User: The target is a metal-dependent transcriptional regulator from Chloroflexota.

Target sequence: MKHDSFNESAEMYLKPISELADGDESISIAAIAGQLGISSVSATEMVHRLKDRGLLEHTQYKGVHLTDKGQRKANALIRAHHL

Starting minibinder: PSRKETREIYKEILKILEKIIEKYLKKDKILISLLGDIIYYVNQEEPNLKDVKQMIIDLAKEIVKRIKNQ

Computed backbone of the complex, before any changes:
Amino acid sequence: MKHDSFNESAEMYLKPISELADGDESISIAAIAGQLGISSVSATEMVHRLKDRGLLEHTQYKGVHLTDKGQRKANALIRAHHL
Amino acid sequence: PSRKETREIYKEILKILEKIIEKYLKKDKILISLLGDIIYYVNQEEPNLKDVKQMIIDLAKEIVKRIKNQ
């Protein structure tokens, strides 16, 4: 079930990315890797998967930030976890 | 070495890694993307050089691994 793999990845990463991004600030691959406790290569792979789903933007030379869609999904997941 | 000297050493290492990727891994979108992010970060006004070092180490290890798997 290919769709299920994506959902697991999105939940795992959207909340910590949202917490790092605090507003409109772009964040580095190093910060994401450090927050998640994974290598920079693994962080880059995850970022590219989330970019392909329209959940974040990554410009090779400017870092990472959540799209409006990504932020809304992160917020919904935070609310569901809270309950 | 000084902070300025360390930053320049990391830039020289990145130039070497870039050439290796271009020669052996030119279609590897992930490593090319990470390389670009490190180059951009190290050229910022006040990069965290410990973070640059770690990203270089991560990239170099994966370069070796992926060349060996060809």

All structures and effects of replacements here are computed predictions, not measurements.

Does the binder mutant I30->V/M55->F/E62->V sacrifice binding strength?

Reply: Yes, much of the predicted strength is sacrificed. In the starting binder, I30 rests against target T44, E45 and H48, M55 against target A30, and E62 against target V41. The mutant cannot be placed reliably on the target, so its contacts are unknown. The starting design remains the parent, on which each mutant is built until one improves on it.

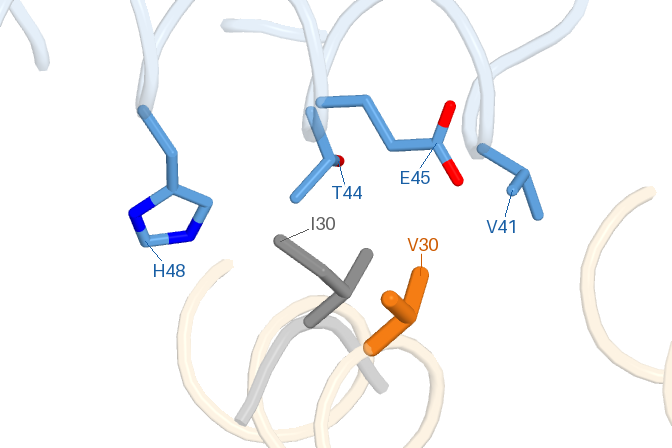
Binder I30->V beside target V41, T44, E45 and H48, with the old side chain gray, the new orange and target residues blue. Only one of the repeated predictions is pictured each time, with dashes for its possible hydrogen bonds; some don't hold up in repeat predictions, and the text doesn't count them.

User: Does I30->M/G36->R/E62->M weaken the interaction between binder and target?

Reply: Yes, it greatly weakens the predicted interaction. Binder G36 only grazes target Y61, and a bulky arginine might crowd that spot. With no dependable placement, the two methionines are equally open to suspicion.

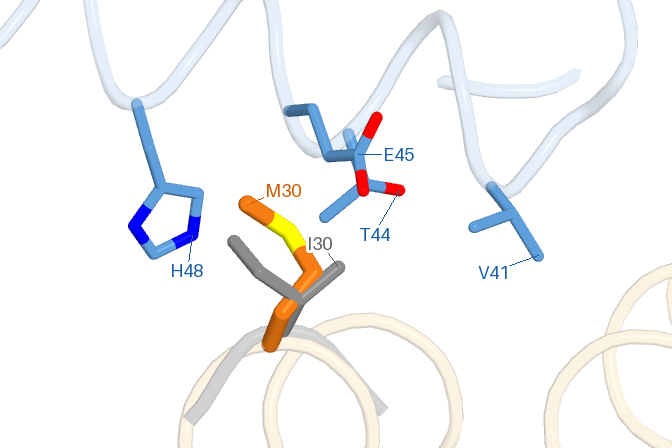
I30->M, overlaid on the parent's pose, near target V41, T44, E45 and H48.

User: If we make D37->T/Y40->N/E62->H, do we lose affinity?

Reply: Yes, predicted affinity falls steeply. Binder D37 touches target I29 and hydrogen-bonds to target H58, while binder Y40 lies against target Y61 and K62. Threonine and asparagine may not reach those partners, though the mutant's position is unresolved.

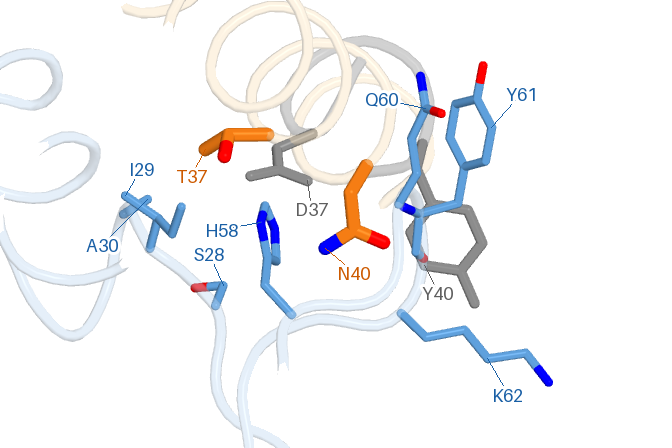
D37->T/Y40->N with target I29, H58, Y61 and K62.

User: Tighter or looser binding after L34->K/G36->D/R66->M?

Reply: Far looser in the prediction, with no settled arrangement. Binder L34 covers target S40 and V41, and binder R66 forms a salt bridge with target E45. Lysine could bury a charge, and methionine cannot keep the bridge.

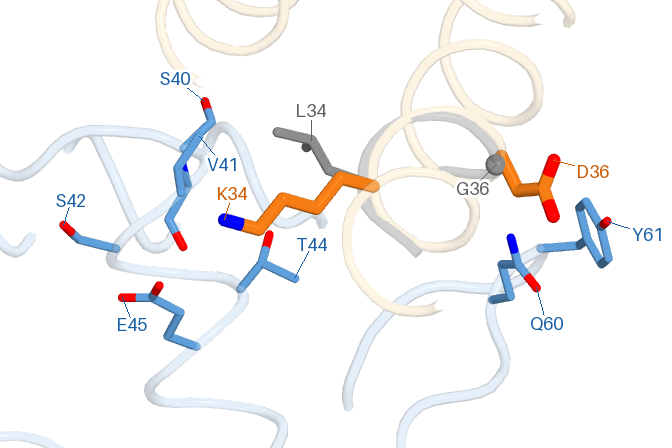
L34->K/G36->D, overlaid on the parent's pose, near target S40, V41 and Y61.

User: Does S33->A/L34->R do anything to binding at all?

Reply: Yes, it weakens predicted binding severely, leaving the complex uncertain. Alanine lacks the hydroxyl that lets binder S33 hydrogen-bond to target H48, and arginine probably suits the nonpolar target V41 less than leucine does.

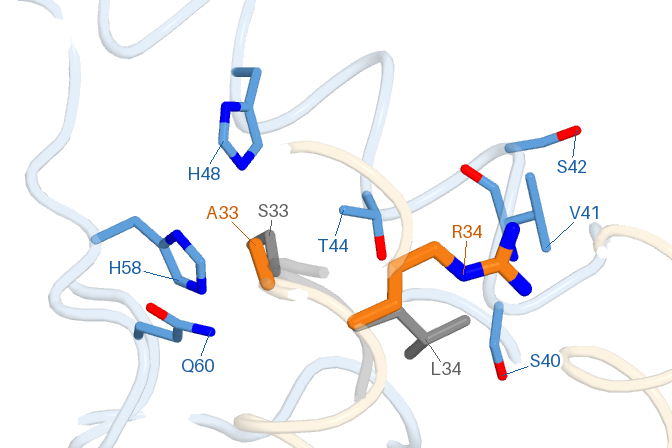
S33->A/L34->R, overlaid on the parent's pose, near target S40, V41 and H48.

User: Does G36->S/D58->N sacrifice binding strength?

Reply: Yes, a large loss is predicted. Binder D58 sits against target S39 and S40, hydrogen-bonding to both the backbone and side chain of S40. Asparagine has a similar shape but no charge, and may accept those bonds less well. No reliable complex emerges, and the added serine could also contribute.

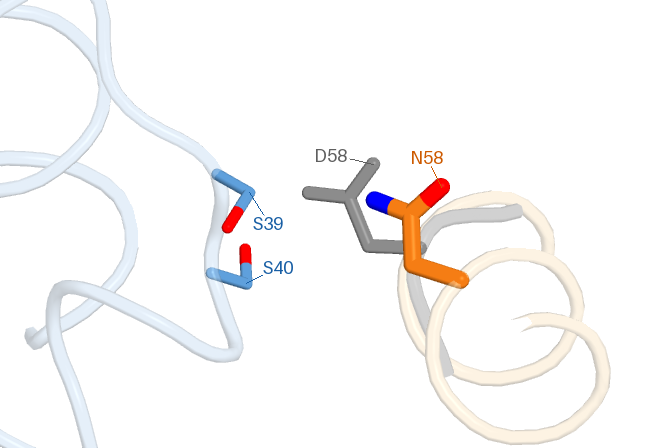
D58->N beside target S39 and S40.

User: Does D58->E/E62->V weaken the interaction?

Reply: Yes, the modelled interaction is much weaker. Glutamate keeps the charge at binder position 58, but its extra carbon may misalign the bonds to target S40. Valine also shortens the side chain facing target V41. Without a trustworthy structure, both explanations are guesses.

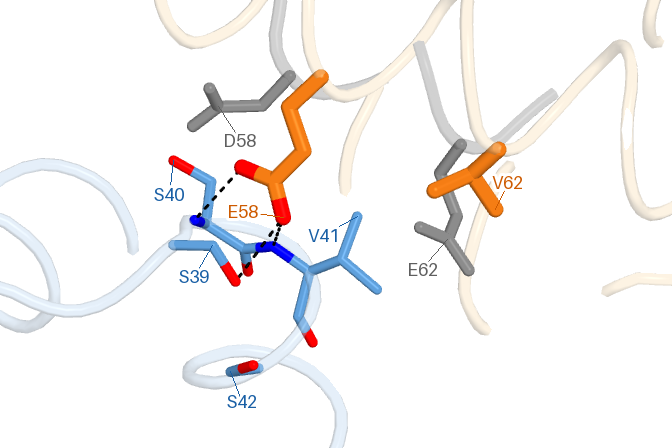
D58->E/E62->V with target S39, S40 and V41.

User: If we make D51->I/M55->Y/E62->L, do we lose affinity?

Reply: Yes, computed affinity drops sharply, and the binder finds no clear position. Binder D51 and M55 both meet target A30, where branched or aromatic side chains may fit badly. Adding hydrophobic surface does not guarantee a better fit.

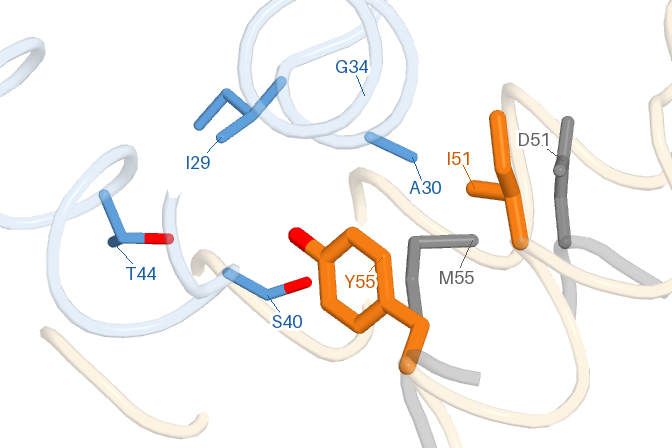
D51->I/M55->Y near target I29, A30 and S40.

User: Tighter or looser after I30->L/D37->V/M55->A?

Reply: Much looser, by prediction. The new contacts are uncertain, but valine cannot reproduce the hydrogen bond to target H58, alanine offers target A30 less surface, and leucine changes the shape presented to target T44, E45 and H48.

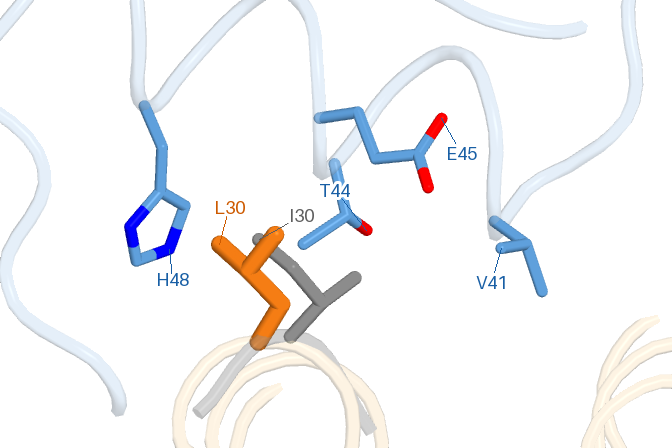
I30->L, overlaid on the parent's pose, near target T44, E45 and H48.

User: Does L34->S/M55->N do anything to binding?

Reply: Yes, it is expected to weaken it greatly. Two hydrophobic binder residues become smaller and polar, plausibly removing cover from target A30, S40 and V41, although the mutant's placement is too doubtful to confirm this.

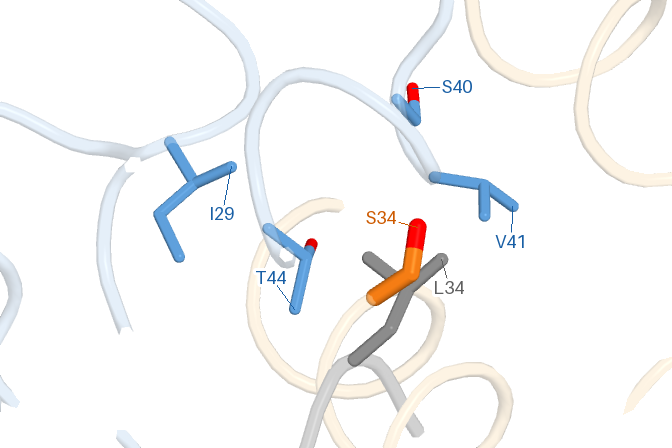
L34->S with target I29, S40, V41 and T44.

User: Does L34->Y/Y40->H/M55->S sacrifice binding strength?

Reply: Yes, predicted strength suffers heavily. Tyrosine may be too bulky against target S40 and V41, and serine too short for target A30. The complex is poorly defined, and the histidine's effect cannot be separated from theirs.

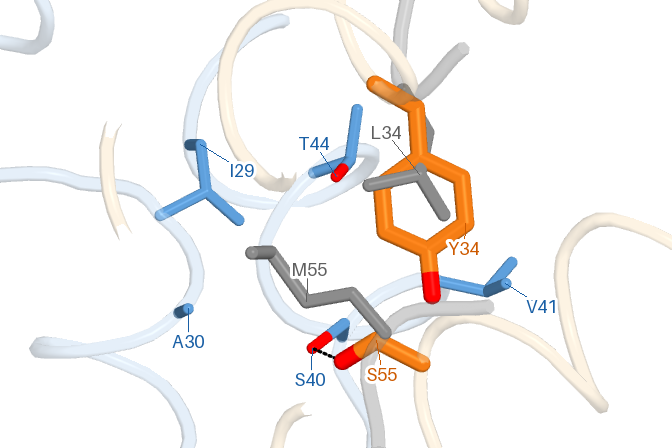
L34->Y/M55->S near target A30, S40 and V41.

User: Does S33->L/R66->M weaken the interaction?

Reply: Yes, drastically in the prediction. These nonpolar side chains can supply neither the hydrogen bond to target H48 nor the salt bridge to target E45, which may be why no convincing complex appears.

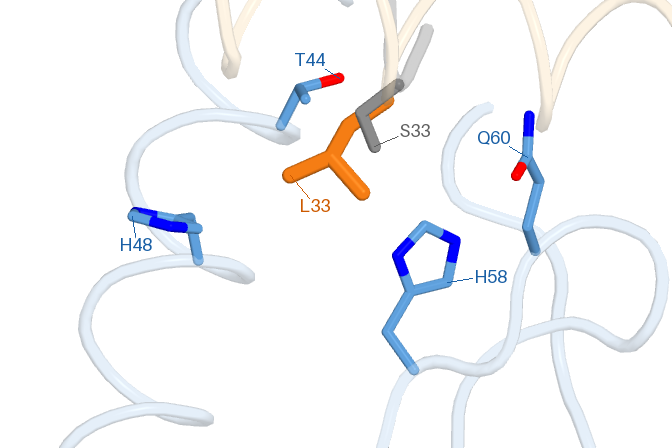
S33->L beside target T44, H48, H58 and Q60.

User: If we make L34->Y/R66->I, do we lose affinity?

Reply: Yes, predicted affinity falls a long way. A ring might crowd target S40 and V41, and isoleucine has no charge to pair with target E45. The mutant's geometry is uncertain, and the starting design is still the parent.

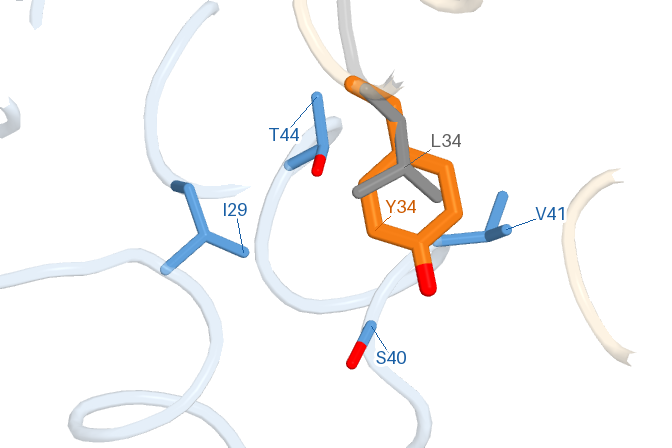
L34->Y with target I29, S40, V41 and T44.

User: Tighter or looser binding after E18->K/A60->S?

Reply: Tighter in the prediction, so this mutant becomes the parent. Neither position 18, in the binder's first helix, nor 60, in its third, touches the target consistently before or after. Elsewhere, binder Y40 loses its contact with target K62. The contacts do not explain the gain.

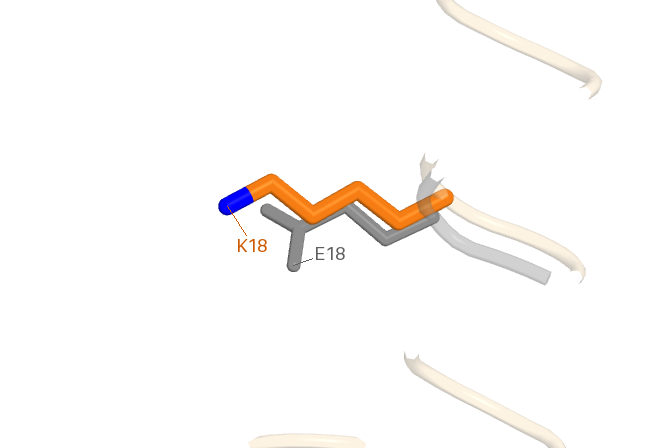
E18->K, with no target residue close enough to draw.

User: Does L31->M/S33->D/Y40->L do anything to binding at all?

Reply: Yes, it weakens predicted binding greatly. Binder L31 touches target V41, whereas M31 has no steady partner. Binder D33 leans on target H58 in place of serine's hydrogen bond to target H48. The parent's Y40 meets target Q60 and Y61 and hydrogen-bonds to the Y61 backbone, while L40 simply rests against target Y61 and K62.

The binder also shifts. Its D37 trades the bond to target H58 for bonds to the backbone of target I29 and A30 and contact with target S28. Binder D51 leaves target A30, and binder D58 leaves target S39. The new contacts apparently fail to compensate, so the parent stays.

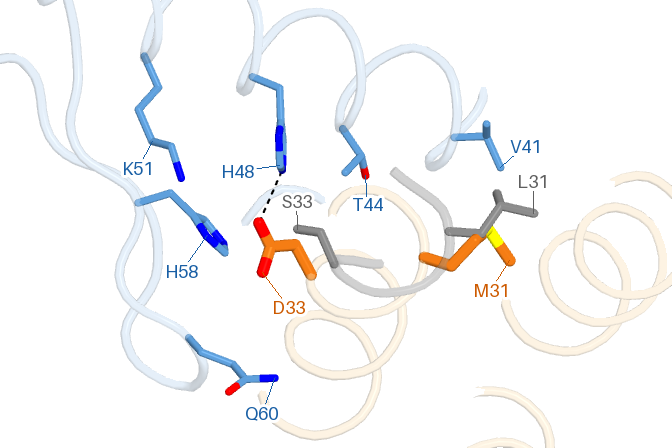
L31->M/S33->D near target V41, H48 and H58.

User: Does Y40->H/Y41->E/E45->D in the binder sacrifice binding strength?

Reply: No, predicted strength improves, and these replacements are kept. Binder H40 still lies against target Q60 and Y61, but hydrogen-bonds to the backbone of Q60 instead of Y61. A smaller polar ring may suit this target loop, though it did not rescue L34->Y/Y40->H/M55->S. Binder positions 41 and 45 have no steady target contact before or after, yet could contribute indirectly.

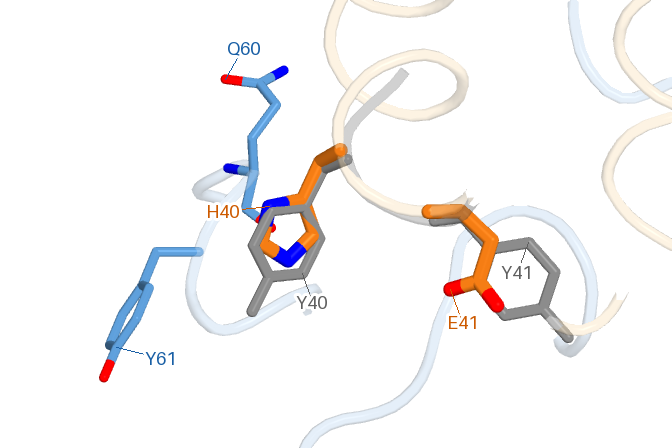
Y40->H/Y41->E beside target Q60 and Y61.

User: Which design is best overall, and what does this target want?

Reply: The best carries E18->K/Y40->H/Y41->E/E45->D/A60->S and is predicted to bind far better than the start, with a confidently modelled interface.

Its sequence: PSRKETREIYKEILKILKKIIEKYLKKDKILISLLGDIIHEVNQDEPNLKDVKQMIIDLSKEIVKRIKNQ

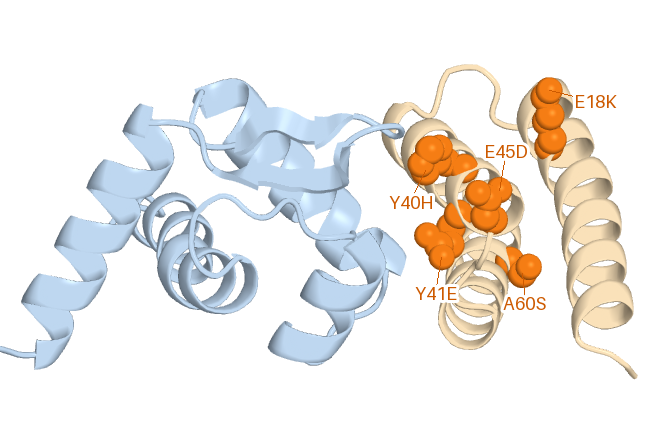
The final complex, with the target pale blue, the binder pale orange and side chains that differ from the start as orange spheres.

The predictions favor an interface carried by the binder's second and third helices. Its core is medium-sized and hydrophobic: I30 against target T44, E45 and H48, L31 against target V41, L34 against target S40 and V41, and M55 against target A30 and S40. Binder D51 and E62 add contact with target A30 and V41, respectively.

Around these, they favor matched polar groups on the binder: the small S33 bonding to target H48 and, through its own backbone, target Q60; the short acidic D37 to target H58 and Q60; D58 to target S40; and the positive R66 pairing with target E45. A polar ring at binder position 40 fits against target Q60 and Y61.

They disfavor charged, tiny or aromatic residues at binder position 34, and nonpolar substitutes for those polar partners. Because every mutant combines replacements, these preferences are inferences. Both predicted gains leave the core intact and mostly alter positions without steady target contact.